The surface this nanobody covers combines helices, a stretch of β-strand and a loop, with nonpolar side chains lying among charged ones. It belongs to a response regulator of citrate/malate metabolism from Cecembia lonarensis, and the sequence shown may be a single domain of that protein.

Target sequence: MLDIRFFPEEILLVDDDGILNLVHKTIIQRAGLPSSLQCFENGKAALDYIQHKQSGLFQKSLIFLDLYMPQCTGWEFLRVFKDLPPEIKSTFMVVVLSSSVRPQDWELVDSFEEVKLFIEKPLRKKDLEQAIDLFQAFF

Starting nanobody: QVQLQESGGGLVQAGGSLRLSCAASGNIFGTNRMGWYRQAPGKEREFVAAILAGDISAYADSVKGRFTISRDNAKNTVYLQMNSLKPEDTAVYYCASLIRQYWGQGTQVTVSS

Here is the predicted structure of the unmutated complex.
């Protein structure tokens, strides 16, 4: 049965924790979403993918971004992402996943308008549903 | 931490209007991306509307064209204007900070036919 609401073409999991990526991938797959999943273990790899991706007409993607990773942090990802052309940025929705609840992290995330939602790790089914609802309303 | 207080709920006839308010107090960082959710008896909580950075708004399909989300930054208050209300809109309405995942206590909206 065709769903009249659309889902992300792809979901990007950007987190250096390979075990956690597997857990989150399993949760997403069990939700039955038709989205492809892409895992990146650092922010640089994810940015390279995003910048070389050829935009299809109206294709939209969802990013789950960890803030604290070695080499290229989620913060460094956000700084580069903020400066990408609007044509590229408008095809992605960024959701931060973090184990940190420090007030300074919230203040800094608040400064990045590109972040639409902040979820505490681990990603649960209810959190995924919240992200998808916002995605569908935003696009 | 931030505290969120909803108000403005009540009993209204079908076709009527209500305006809900969500006042934020305390440490208000992370309240510039706010959402409204609702939960009817025996149902799961569902998304209603969000106001994002740059005052960009987004709506669930079931409320588009009837509900309007807005914000008054001077008062740290987010509003939900609900027009053309239906009995299906009967629920407890909650506001939430999307960055900090804090929720208010909720306000009851009852739409009679």
């Amino acid at each position: 049965m065709l769903d009249i609401r659309f889902f992300p073409e792809e979901i990007l999991l950007v987190d250096d924790d390979g075990i956690l990526n597997l857990v989150h991938k399993t949760i997403i797959q069990r939700a039955g979403l038709p989205s492809s999943l892409q895992c990146f273990e650092n922010g640089k790899a994810a940015l390279d993918y995003i910048q070389h991706k050829q935009s299809g007409l109206f294709q939209k993607s969802l990013i789950f971004l960890d803030l604290y990773m070695p080499q290229c942090t989620g913060w460094e990802f956000l700084r580069v992402f903020k400066d990408l052309p609007p044509e590229i940025k408008s095809t992605f929705m960024v959701v931060v996943l973090s184990s940190s609840v420090r007030p300074q992290d919230w203040e800094l995330v608040d400064s990045f308008e590109e972040v639409k939602l902040f979820i505490e790790k681990p990603l649960r089914k209810k959190d995924l549903e919240q992200a998808i609802d916002l995605f569908q309303a935003f696009f | 931490q931030v505290q969120l207080q909803e108000s403005g709920g009540g009993l209204v006839q079908a076709g009527g209007s209500l305006r809900l308010s969500c006042a934020a107090s305390g440490n208000i960082f992370g309240t510039n991306r706010m959402g409204w959710y609702r939960q009817a008896p025996g149902k799961e909580r569902e998304f209603v509307a969000a106001i994002l950075a740059g005052d960009i708004s987004a709506y669930a399909d079931s409320v588009k064209g009837r509900f309007t989300i807005s914000r008054d930054n001077a008062k740290n208050t987010v509003y939900l204007q609900m027009n053309s209300l239906k009995p299906e809109d009967t629920a407890v309405y909650y506001c939430a900070s999307l960055i900090r995942q804090y929720w208010g206590q909720g306000t009851q909206v009852t739409v009679s036919s």

Residues are numbered sequentially along each chain, not by an antibody convention. All structures and outcomes here are computed predictions, and none has been confirmed by experiment.

In the starting model, the nanobody's CDR1 faces target E107, D110 and the loop that follows them. CDR3 runs along the target strand at L117 and F118 and reaches target W106, while CDR2 meets target E113, K116, A137 and F138. Framework residues Y37 and F47 rest against the target's helical stretch from Q130 to A137.

The first design carries Q101→G in CDR3, and it scores below the starting nanobody. The glutamine forms hydrogen bonds to target Q130 and the backbone of target F118, whereas the glycine variant cannot be placed reliably on the target. Removing the side chain and making the backbone more flexible may both unsettle CDR3. Q101 stays.

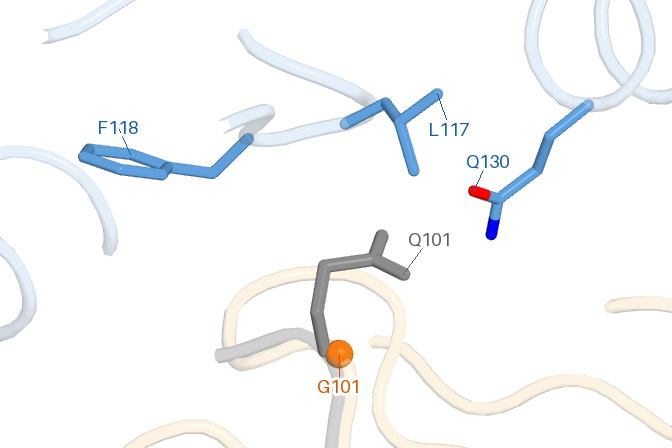
Q101→G is shown with the old side chain in gray, the new residue in orange, and target L117, F118 and Q130 in blue. Only one of the repeated predictions is pictured each time, with dashes for its possible hydrogen bonds; the text counts only contacts that most of the models share.

F29→W, in CDR1, leaves the score about level. Either ring lies against target E107, so the larger indole finds no new partner. Binder I99 picks up a contact with target W106 to no evident benefit, and the starting nanobody remains the best design so far.

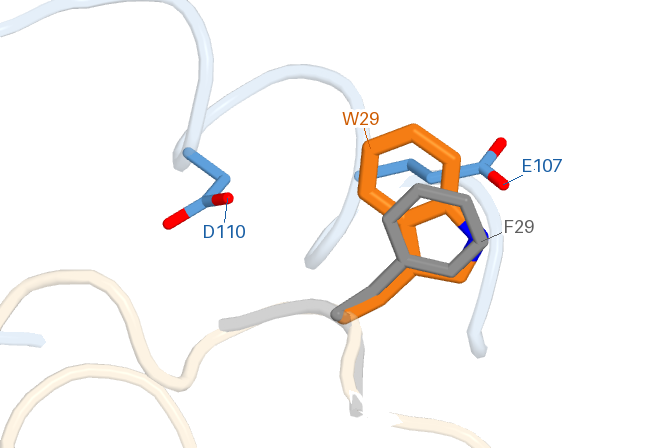
F29→W is shown beside target E107 and D110.

With R100→Y in CDR3, the modelled interface improves. Arginine rests against target W106, while tyrosine spans both W106 and D110, a helical turn apart. A flat, fairly rigid ring with a polar tip plausibly suits this half aromatic, half acidic patch better than a flexible chain does. The mutation is carried forward.

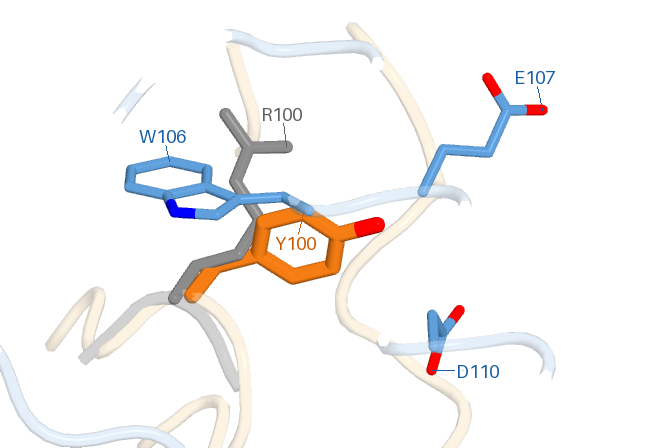
R100→Y is shown with target W106, E107 and D110.

R33→K, in CDR1, brings a large predicted gain. Both residues form a salt bridge with target D110 and hydrogen bonds to the target backbone at D110, F112 and V115, but lysine does so without pressing against target D110 and K116 as arginine does. Binder N32 now lies against target D110, and binder A53 loses touch with target E113.

Since the polar partners are the same, the contacts do not readily explain the size of the gain. Perhaps a compact ammonium group fits among the backbone carbonyls more easily than a broad guanidinium. K33 joins Y100 in the best design so far.

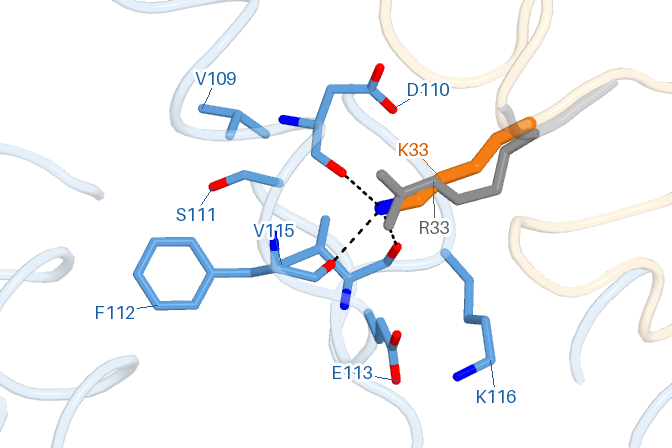
R33→K is shown among target D110, F112, E113, V115 and K116.

The design with Y100→F in CDR3 is far inferior by the score. Phenylalanine keeps the contacts with target W106 and D110 and even adds target E107, so no lost contact accounts for the result. The only chemical difference is the hydroxyl, which suggests that a polar tip is preferred beside these acidic residues. Y100 is retained.

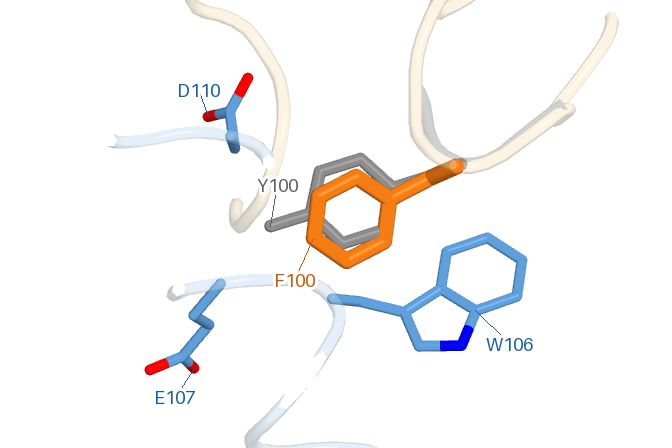
Y100→F is shown against target W106, E107 and D110.

The combination F29→H + L52→M + Y100→I + Q101→L, spread over all three CDRs, gives a predicted loss. H29 and M52 keep their predecessors' partners. I100 holds target W106 but gives up D110, and L101 exchanges a hydrogen bond to the target F118 backbone for nonpolar contact with F118 and I119.

Elsewhere, binder T31 and N32 gain backbone hydrogen bonds to target D110, binder K33 touches target V115 but no longer hydrogen-bonds to it, and binder I99 loses target V109. No single mutation can be blamed, and none is kept.

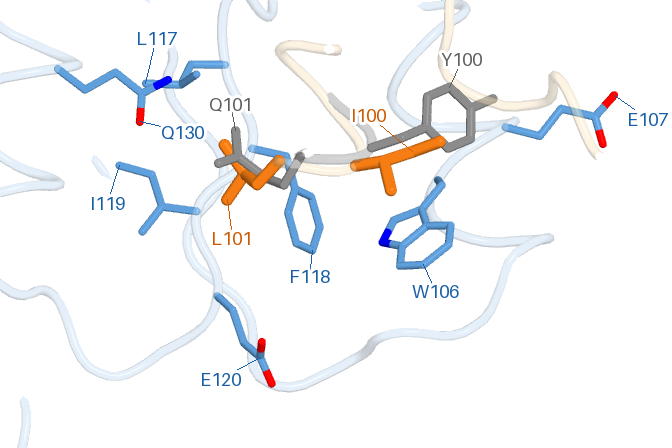
Q101→L and Y100→I are shown with target W106, F118, I119 and Q130.

After I99→Y in CDR3, the modelled interface deteriorates sharply. Isoleucine sits between the target's helix and strand, touching V109, D110, L117 and F118. With tyrosine the prediction settles on no dependable arrangement, possibly because the long ring cannot fit that space. I99 stays.

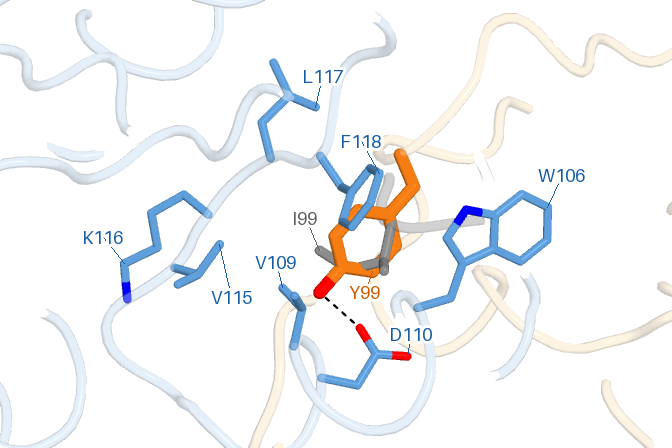
I99→Y is shown with target V109, D110, L117 and F118.

K33→W, in CDR1, scores far below the best design so far. Lysine supplies the salt bridge to target D110 and hydrogen bonds to the neighbouring target backbone, and with tryptophan the docking becomes uncertain. A bulky, uncharged indole probably cannot stand in for an ammonium group surrounded by oxygen atoms. The lysine is kept.

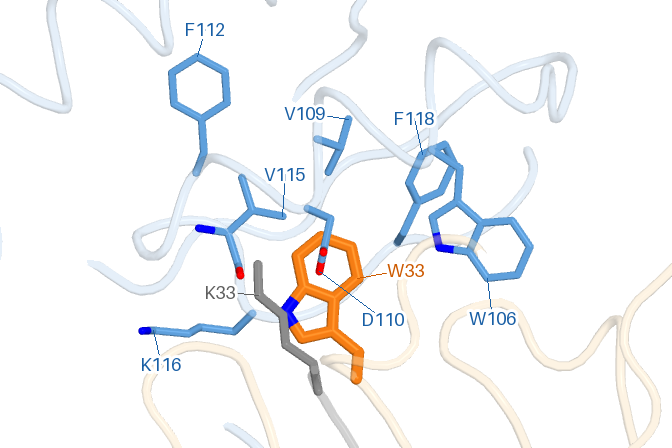
K33→W is shown near target D110, F112, V115 and K116.

L52→F, in CDR2, is superior by the score. Leucine contacts target K116 and F138, while phenylalanine contacts K116 and L134. The ring may cover the lysine's hydrocarbon stem and the adjacent nonpolar surface more effectively. The gain comes even though binder A50 and A58 lose contact with target F138, and binder L98 with target L134. F52 is carried forward with K33 and Y100.

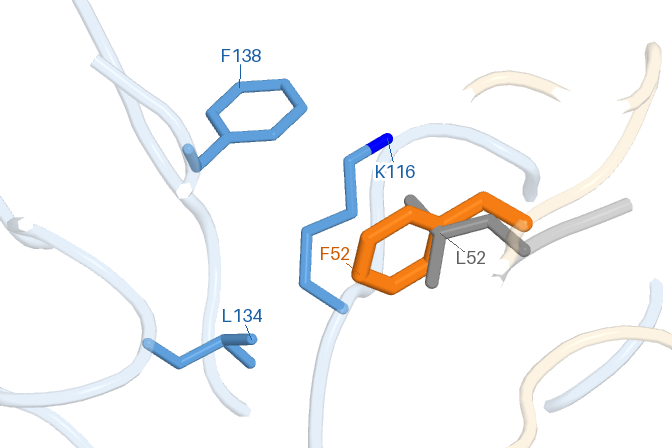
L52→F is shown with target K116, L134 and F138.

Q101→F, in CDR3, produces a large predicted loss. In the current model glutamine simply lies against target F118, and phenylalanine reaches both F118 and I119. Binder K33 also gains a contact with target V115, but in the framework Y37 parts from target Q130 and F47 from target D133. One reading is that the ring gains local contact at the cost of shifting the framework away from the helix. Q101 again stays.

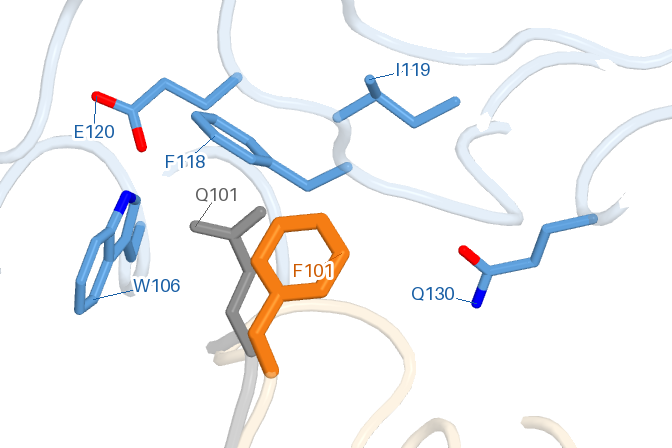
Q101→F is shown beside target F118, I119, E120 and Q130.

A58→Y, in CDR2, makes no appreciable difference to the score. Alanine touches target A137, tyrosine extends to F138 as well, and binder K33 adds a contact with target D110. Extra contact evidently need not make a better design, and the mutation is not adopted.

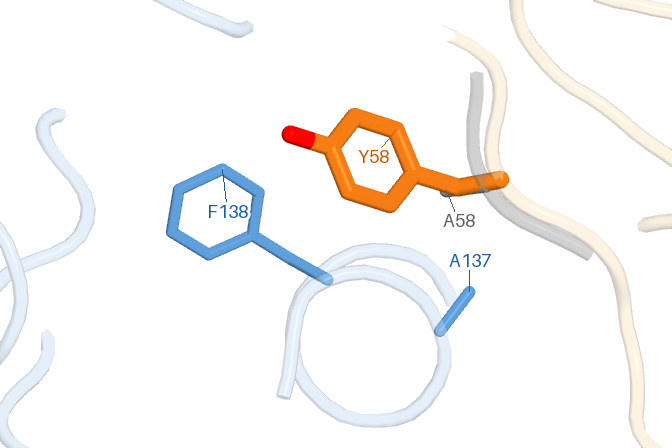
A58→Y is shown with target A137 and F138.

The neighbouring CDR2 mutation Y59→F scores on a par with the best design so far. Either ring only grazes target A137, so this hydroxyl seems to matter little to the interface. A hydrogen bond appears between binder Y100 and target D110, consistent with the earlier preference for tyrosine there. Y59 remains.

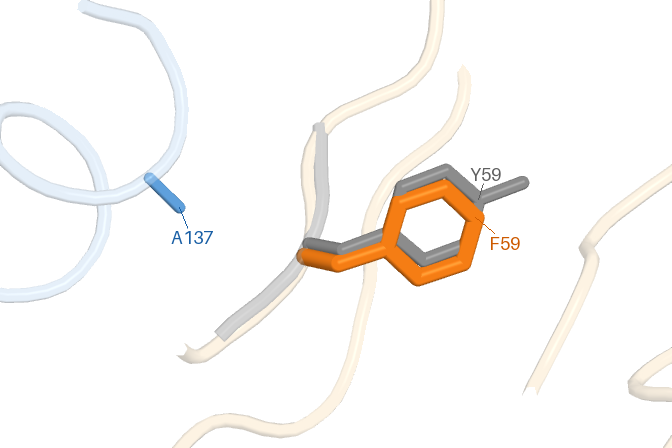
Y59→F is shown next to target A137.

With Y59→I, the score is also essentially unchanged. Isoleucine makes the same glancing approach to target A137, while binder A58 gains a contact with target F138. Tolerance of both rings and a branched chain suggests that position 59 is peripheral. The mutation is set aside.

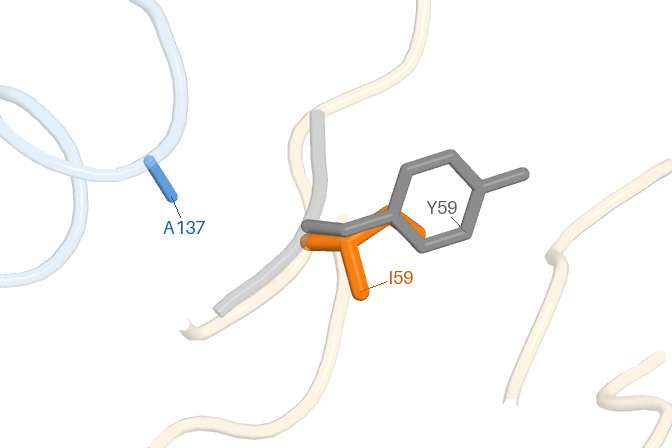
Y59→I is shown next to target A137.

A50→F, in CDR2, makes the modelled interface deteriorate markedly. Alanine scarcely reaches target L134, whereas phenylalanine lies against L134 and A137. Meanwhile binder F47 loses target L134 and binder Y37 loses target Q130. The new ring appears to compete for a helix surface that the framework already covers, and A50 is retained.

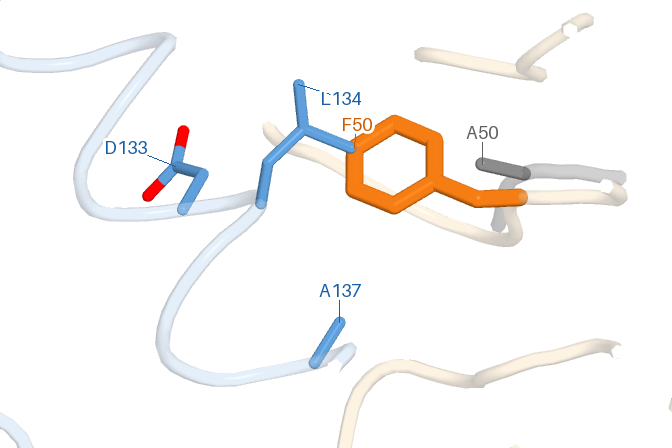
A50→F is shown with target D133, L134 and A137.

The design carrying I99→H in CDR3 scores far below the best design so far. Isoleucine here touches target W106, V109, D110, L117 and F118, and the histidine variant yields no trustworthy placement. As tyrosine fares similarly, the site seems to prefer a branched aliphatic side chain to a flat ring with polar atoms. I99 is kept.

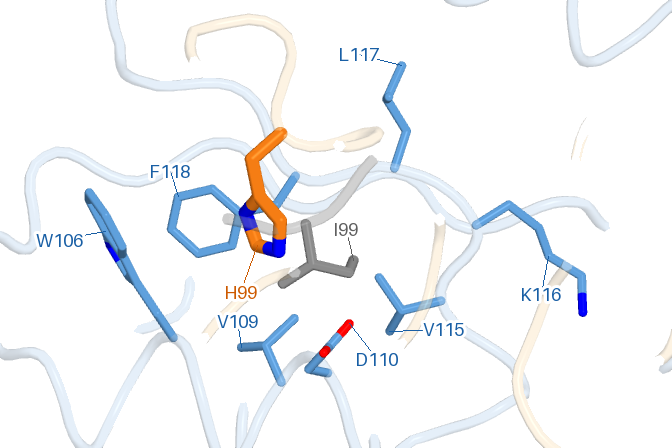
I99→H is shown among target W106, V109, D110, L117 and F118.

Together, F29→P + A53→P + I56→E + A58→V, in CDR1 and CDR2, give a predicted gain. The prolines preserve the existing contacts, P29 with target E107 and P53 with target E113, and may stiffen their loops. Where I56 only brushes target F138, E56 lies against it and forms a salt bridge with target K116. V58 keeps target A137 and adds F138. The new charge pair is an appealing explanation, but no design isolates it, so the credit belongs to the set. All four are carried forward.

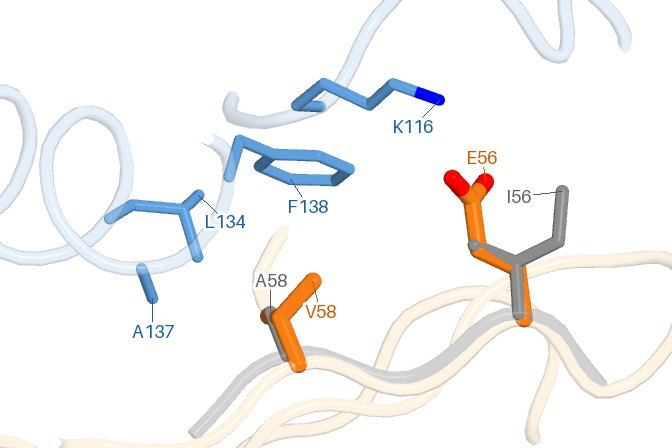
A58→V and I56→E are shown with target K116, L134, A137 and F138.

F52→V + L98→V + I99→Y + Y100→I, in CDR2 and CDR3, is far inferior by the score. Beforehand, F52 covers target K116, L134 and F138, and L98 touches target L117 while pairing backbone to backbone with target F118. Binder I99 and Y100 extend the contact across the neighbouring helix. The variant has no reliable position on the target, so its contacts cannot be read. I99→Y causes a large loss alone and could be sufficient here, leaving the effects of the others unknown. The set is discarded.

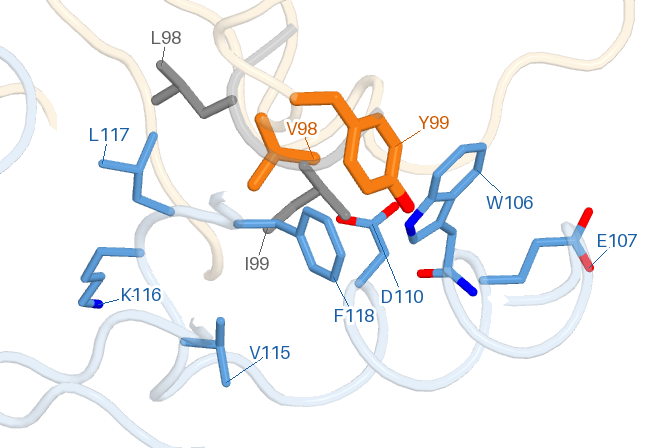
I99→Y and L98→V are laid onto the earlier design's pose, beside target W106, D110, L117 and F118.

The best design overall therefore carries F29→P + R33→K + L52→F + A53→P + I56→E + A58→V + R100→Y. It scores far above the starting nanobody, and its interface is predicted with confidence.

Final nanobody: QVQLQESGGGLVQAGGSLRLSCAASGNIPGTNKMGWYRQAPGKEREFVAAIFPGDESVYADSVKGRFTISRDNAKNTVYLQMNSLKPEDTAVYYCASLIYQYWGQGTQVTVSS

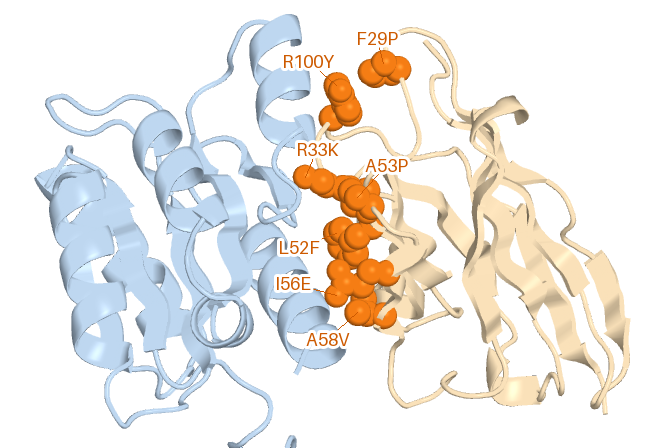
The whole final complex is shown with the target in pale blue, the nanobody in pale orange, and side chains that differ from the start as orange spheres.

Against this target, the predictions favor a binder that meets D110 and its surroundings with well-fitted polar groups. At binder position 33 that means lysine, donating hydrogen bonds to the target backbone, in preference to arginine or tryptophan. At position 100 it means tyrosine, hydroxyl included, across target W106 and D110. Along the target strand, the favored CDR3 keeps isoleucine at 99 between helix and strand, the backbone pairing of L98, and a glutamine at 101 that can hydrogen-bond to the backbone of target F118.

Around target K116, L134 and F138, the predictions favor phenylalanine at binder position 52. Glutamate at 56, valine at 58 and prolines at 29 and 53 are supported only as a group. Larger rings at 29 and 58 bring no predicted benefit, and position 59 is indifferent to the changes tried. The mutations to avoid are rings at 99, glycine at 101, and phenylalanine at 50 or 101, where added local contact comes with a loss of the modelled contacts that framework Y37 and F47 make with the target helix.